# Reshaping a nanobody against a histidine kinase loop

A methionine, its flexible, greasy side chain projecting from a loop just beyond a short helix, marks this site on a histidine kinase from Alphaproteobacteria. The binder is a nanobody, numbered sequentially along its chain. All structures and binding changes here are computational predictions, not observations.

Target: MIVADILKNKGSSVTMVRPDETALDLSERLRAERIGAAIVSADGHAVDGIISERDLAYGLAAHASRLPTVPVASLMTKVVVFCSPDDPINDVMGVMTQKRIRHLPVKDGDDLVGLISIGDVLKLRLSEMKLEADVLLDYVRVQR

Starting nanobody: EVQLVESGGGLVQAGGSLRLSCVASGIILSDHNLAWYRQPPGNERDWVATIFDDNTYYADSVKGRFTVSRDNAKNTLYLQMNSLEPEDTATYYCWDSDSQIWGQGTLVTVSS

Modelled complex:
């Protein structure tokens, strides 16, 4: 299974936030949409950075009671790792685990086509393992 | 080791100007998301300005008076402060969100 299979189930919609939105605005957006991360974009097209629940947690340590007013631009991660729709799930899972990345934007050429989480990858991998087990069970039932 | 070292603070009269510098080591400054913060006496740190790539953002209290910039060849972040007011008195810090590192700060005092 490949990243494109996640996008079929989850959808290709990507939540974007502007760099001048506050950490409070971000946390409200993450809660309302039930997501753990968003893409930061000044123009609504370019990927300027990524911002996540982890960045809010680190932000609390760094900024304390000022955190709610800190702009996303000051909290985001600028160095972004991408994947492709054609990437195998196992390879993506390996990269995310090794680099401790919980969210990974998906690019098809220059186009941002999705944002996947480690939870999305695990869900699909578990479905894959279930299918593999069912095939092996059917094989055992046929082989007497 | 990532280090950020601020300099250029001092005493200045209201209406004056000052330029702060933040020299970075252990990172390539153009690859990072950098910001200026300030801590007024007896208060918490407040965000001042952020720069990433060619994009700049400013707190409302400094917009039009302060300009954030960088010199990639010197690996240095700048804050040009014009039309200074006594309320701008603070210790100014540079911040790198990617590495989660603060500089040691530089004190700016604006006298009336």
């Amino acid at each position: 299974m490949i990243v494109a299979d996640i996008l079929k189930n989850k959808g290709s919609s990507v939540t974007m936030v502007r760099p001048d939105e506050t950490a409070l605005d971000l946390s409200e957006r993450l809660r309302a949409e039930r997501i753990g991360a968003a893409i930061v974009s000044a123009d609504g097209h370019a990927v300027d950075g990524i911002i996540s629940e982890r960045d809010l947690a680190y932000g609390l340590a760094a900024h304390a009671s000022r955190l709610p007013t800190v702009p996303v631009a000051s909290l985001m991660t600028k160095v972004v790792v991408f994947c492709s729709p054609d990437d195998p799930i196992n390879d993506v899972m390996g990269v995310m685990t090794q680099k401790r990345i919980r969210h990974l934007p998906v690019k098809d050429g220059d186009d941002l086509v999705g944002l996947i989480s480690i939870g999305d990858v695990l869900k699909l991998r578990l479905s894959e393992m279930k299918l593999e087990a069912d095939v092996l069970l059917d094989y055992v039932r046929v082989q007497r | 080791e990532v280090q950020l070292v601020e300099s250029g603070g001092g005493l200045v009269q209201a209406g004056g100007s000052l330029r702060l510098s933040c020299v970075a080591s252990g990172i390539i400054l153009s690859d990072h998301n950098l910001a200026w913060y300030r801590q007024p006496p007896g208060n918490e740190r407040d965000w001042v300005a952020t720069i990433f790539d060619d994009n700049t953002y400013y707190a409302d209290s400094v917009k039009g008076r302060f300009t954030v910039s960088r010199d990639n060849a010197k690996n240095t972040l700048y804050l040009q402060m014009n039309s200074l007011e006594p309320e701008d008195t603070a210790t100014y810090y540079c911040w790198d969100s990617d590495s989660q590192i603060w500089g040691q700060g530089t004190l700016v005092t604006v006298s009336s």

The methionine is the target's M76, in a stretch from A73 to K78 that faces the nanobody's CDR loops. The nanobody's framework meets target H63, R66 and P71. Each variant is compared with the reference, the best design so far.

## CDR contacts around the methionine

The first variant combines H32N in CDR1 with F52W and D53S in CDR2. Binder H32 grazes target K78, D53 forms a salt bridge with it while lying near the like-charged target D48, and F52 rests against target P19, D48, M76 and K78. Predicted affinity is far lower than the reference's. No reliable pose emerges, and the mutations cannot be judged separately.

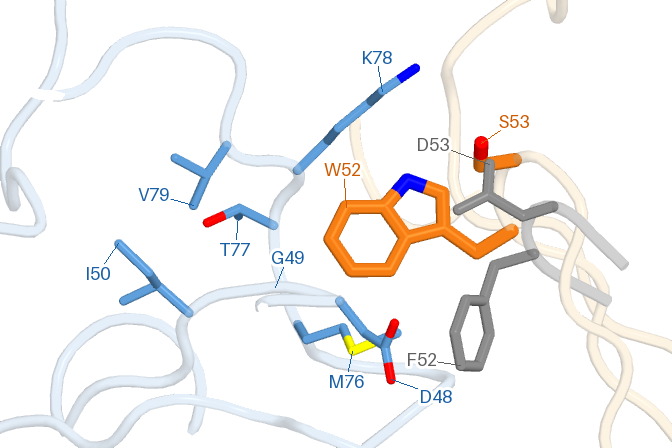
F52W and D53S near target D48, M76 and K78, with old side chains gray, new ones orange and target residues blue. Each close-up shows one of several predicted models, with close polar atoms joined by dashes; a bond that most other predictions lack is treated as absent in the text.

S97F changes a CDR3 serine that touches target L75 and hydrogen-bonds to the M76 backbone. The modelled hold becomes much looser, and the binder has no trustworthy placement. Phenylalanine cannot make that side-chain hydrogen bond and may be too bulky so near the target's main chain.

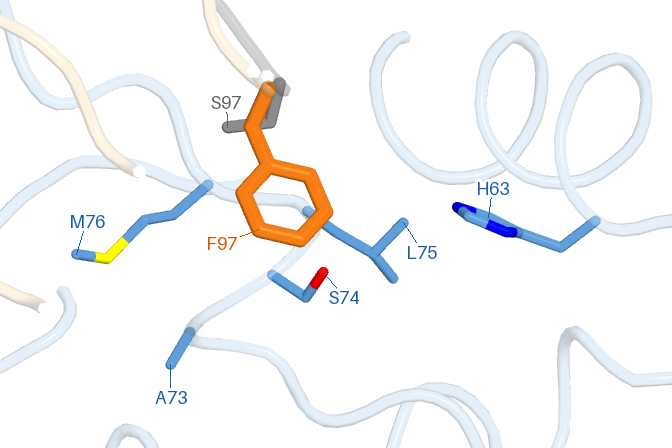
S97F laid onto the reference pose beside target S74, L75 and M76.

F52S removes the CDR2 ring lying against target P19, D48, M76 and K78. This complex is predicted to be looser than the reference. Serine only brushes D48 and M76, and although binder N55 and Y57 gain hydrogen bonds to D48, these apparently cannot replace the lost nonpolar surface.

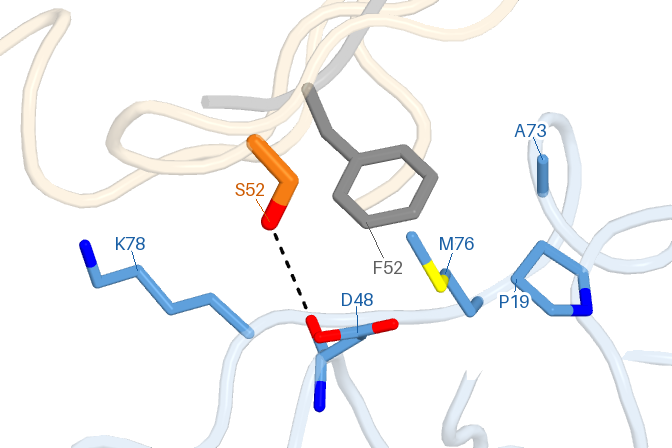
F52S among target P19, D48, M76 and K78.

Next come T50S and Y57V in CDR2, with S97N. Binder T50 touches target A73, Y57 touches P19 and D20, and S97 meets L75 and the M76 backbone. The result is a tighter predicted binder, which becomes the reference with all three mutations. Binder S50 skims target A73 and S74, V57 keeps only D20, and N97 hydrogen-bonds to the backbone of both L75 and M76. The amide's added reach may offset backbone bonds lost by binder W95 and D98, but no mutation is isolated here.

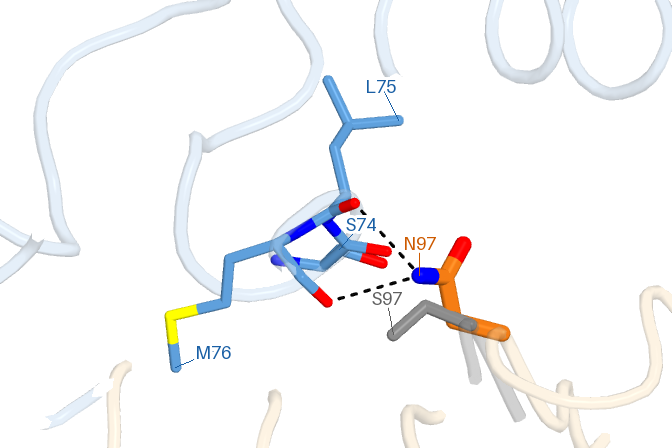
S97N beside target S74, L75 and M76.

## The backbone from A73 to M76

N33Y and A35R in CDR1 arrive with N97T. In the reference, binder N33 hydrogen-bonds to the backbone of target A73 and M76, A35 grazes S74, and N97 bonds to the L75 and M76 backbone. Predicted recognition is far poorer, with no dependable pose. Losing the amides or crowding in an arginine could each be responsible.

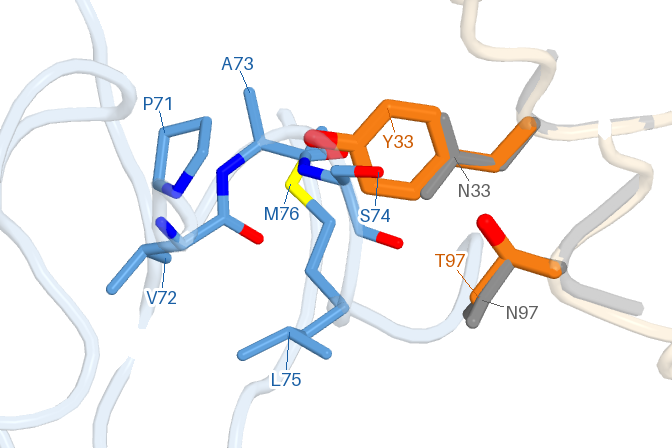
N33Y and N97T laid onto the reference pose along target A73 to M76.

Another variant replaces the same backbone-binding asparagines through N33W and N97W, and adds F52Y, where the ring touches target P19, D48, A73 and M76. It is expected to bind much worse. Its placement is uncertain; the tryptophans may not fit against the backbone, and the tyrosine's own effect stays unknown.

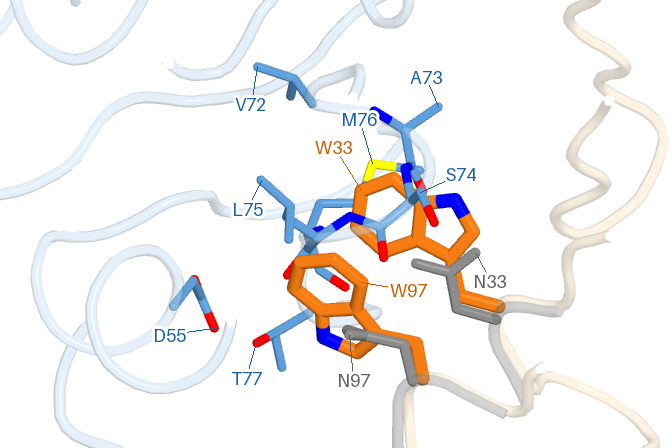
N33W and N97W laid onto the reference pose along target V72 to T77.

## CDR2 and the surface around D48

V57Y returns tyrosine to a position where valine touches only target D20. Computed affinity is higher, and this variant becomes the reference. The ring now lies against target P19, A73 and M76 and hydrogen-bonds to D48, while binder F52 shifts toward T77 and K78. Tyrosine probably suits this patch by covering nonpolar surface and offering a hydroxyl to the carboxylate. The starting design had the same residue with different contacts, so its surroundings seem to matter.

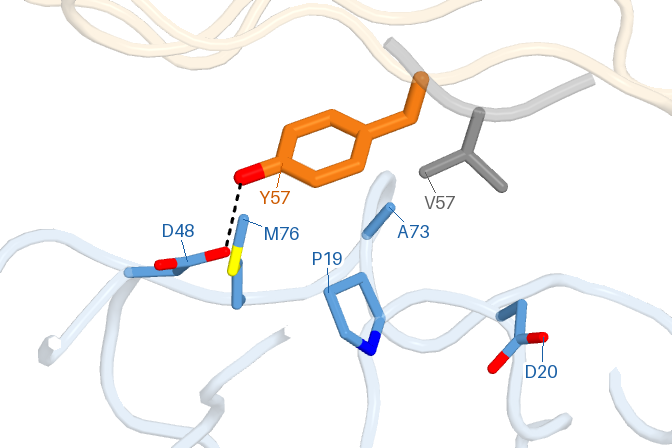
V57Y among target P19, D20, D48, A73 and M76.

D53G, Y57L and N97Y together alter the binder's salt bridge to target K78, the ring bonded to D48, and the amide bonded to the L75 and M76 backbone. The predicted hold is far looser. With no credible pose, the damage cannot be assigned to any one mutation.

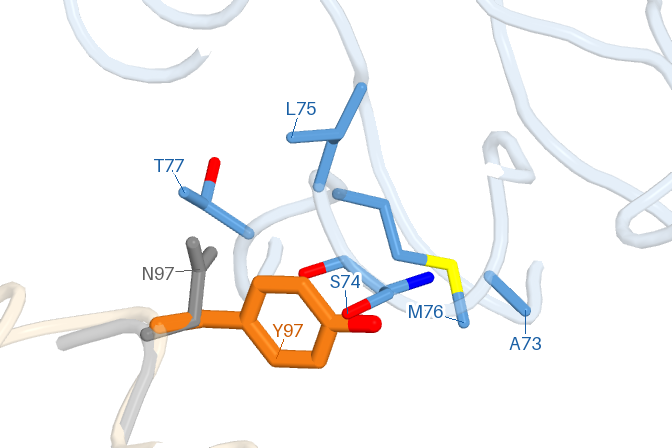
N97Y laid onto the reference pose beside target S74, L75 and M76.

Y57E acts alone on the ring that contacts target P19, A73, M76 and D48. The complex is likely to be much looser than the reference. Glutamate still reaches P19 but loses the other partners and brings a negative charge near target D20. Repulsion and lost packing plausibly both contribute.

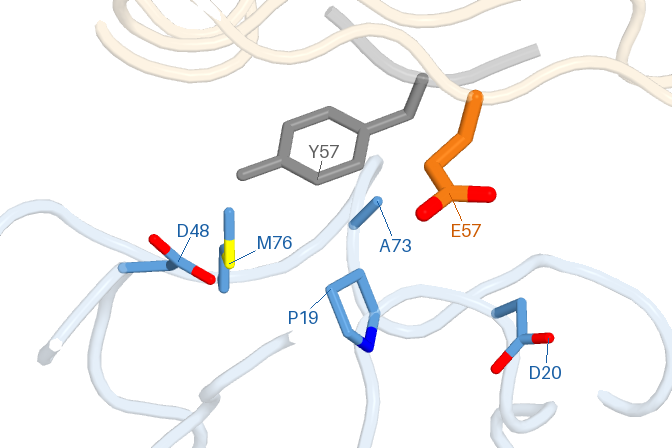
Y57E near target P19, D20 and D48.

## Beside the short helix

S50F enlarges a CDR2 serine that only skims target A73 and S74. The model makes this a far weaker binder than the reference. Phenylalanine presses against target P71, A73 and S74, but binder Y57 loses its hydrogen bond to D48. The ring may wedge its neighbours out of position, a reminder that added contact need not help.

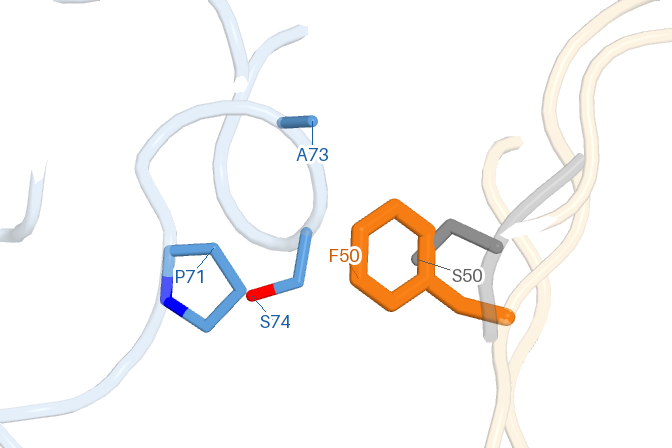
S50F against target P71, A73 and S74.

T56A trims a CDR2 threonine with no lasting target contact. Predicted recognition is about equal to that of the reference, which stays unchanged. Alanine makes no steady contact either, which probably explains the indifference.

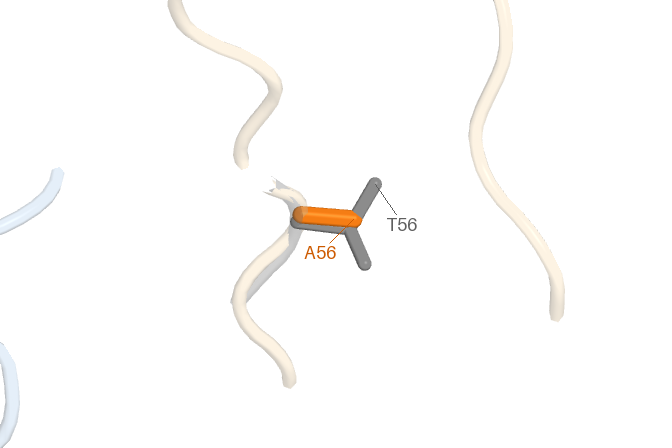
T56A, with no target residue close enough to draw.

S50T and N97S restore starting residues, alongside S99N in CDR3. Binder S50 skims target A73 and S74, N97 bonds to the L75 and M76 backbone, and S99 has no steady partner. This binder is predicted to bind far worse. T50 leans on target A73, S97 keeps the backbone bond to M76 but not L75, and binder N33 loses its own bond to M76. Since N99 has no steady contact, the reversions are the likelier cause, though their shares are unknown.

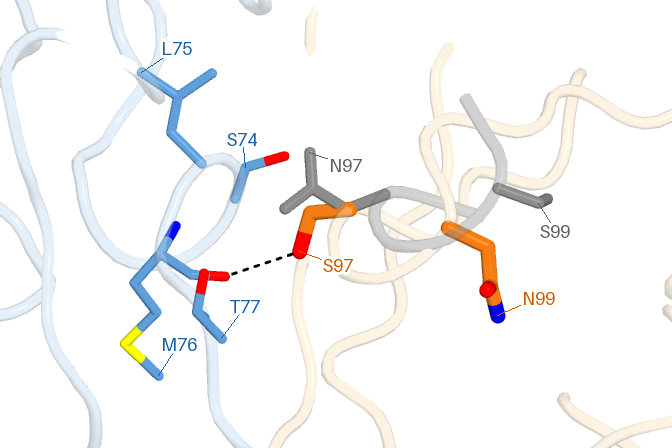
N97S and S99N with target S74 to T77.

A35E changes the CDR1 alanine that grazes target S74. Predicted affinity is far lower, and no convincing pose forms. There may be too little room for a long, charged side chain, which would also fit the variant containing A35R.

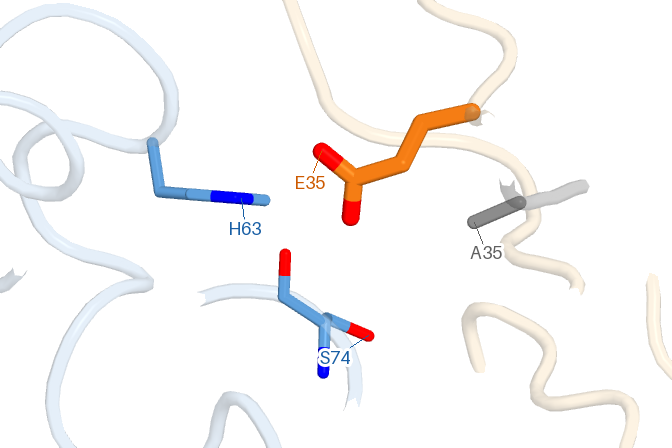
A35E near target H63 and S74.

## The K78 edge

F52I replaces the CDR2 ring now resting on target M76, T77 and K78. The modelled hold is neither tighter nor looser, so phenylalanine stays. Isoleucine keeps T77 and K78, and binder D53 adds contact with K78. Given the earlier result with serine, nonpolar bulk seems more important here than aromaticity.

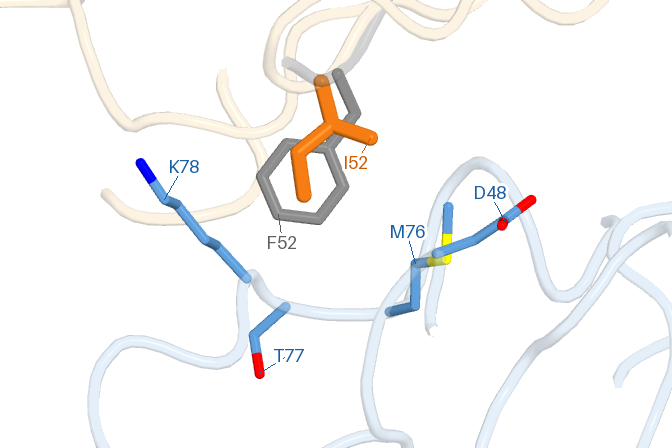
F52I beside target M76, T77 and K78.

D53K reverses the charge of the CDR2 residue that forms a salt bridge with target K78. The complex is predicted to be about as tight as the reference, and the mutation is not kept. Lysine instead hydrogen-bonds to the backbone of target D48, while binder Y57 loses its bond to D48 and Q100 gains contact with target Y58. These exchanges may roughly cancel.

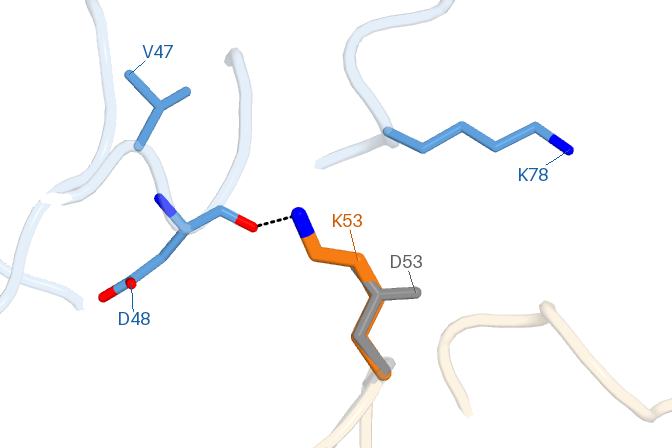
D53K near target V47, D48 and K78.

## What this target wants

The best design is the V57Y variant. It differs from the start only by T50S and S97N and is predicted to bind far more tightly.

Its sequence: EVQLVESGGGLVQAGGSLRLSCVASGIILSDHNLAWYRQPPGNERDWVASIFDDNTYYADSVKGRFTVSRDNAKNTLYLQMNSLEPEDTATYYCWDNDSQIWGQGTLVTVSS

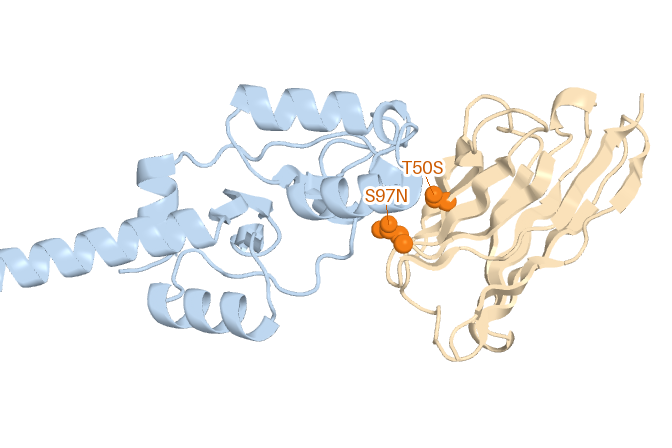
The final complex, target pale blue and binder pale orange, with side chains that differ from the start as orange spheres.

The predictions favor compact amides at binder positions 33 and 97, hydrogen-bonding to the target backbone at A73, L75 and M76, although neither asparagine's contribution is isolated. They favor tyrosine at 57, covering target P19, A73 and M76 and reaching D48, a sizeable nonpolar residue at 52, and small residues at 35 and 50.

Around this core, binder E44 and D46 pair with target R66, Y37 and W102 meet H63, W47 meets P71, and W95 meets A62; these positions are never varied. Binder position 56 tolerates alanine, and 53 tolerates a charge reversal. The predictions argue against aromatic rings at 50 or 97, serine at 52, and glutamate at 35 or 57.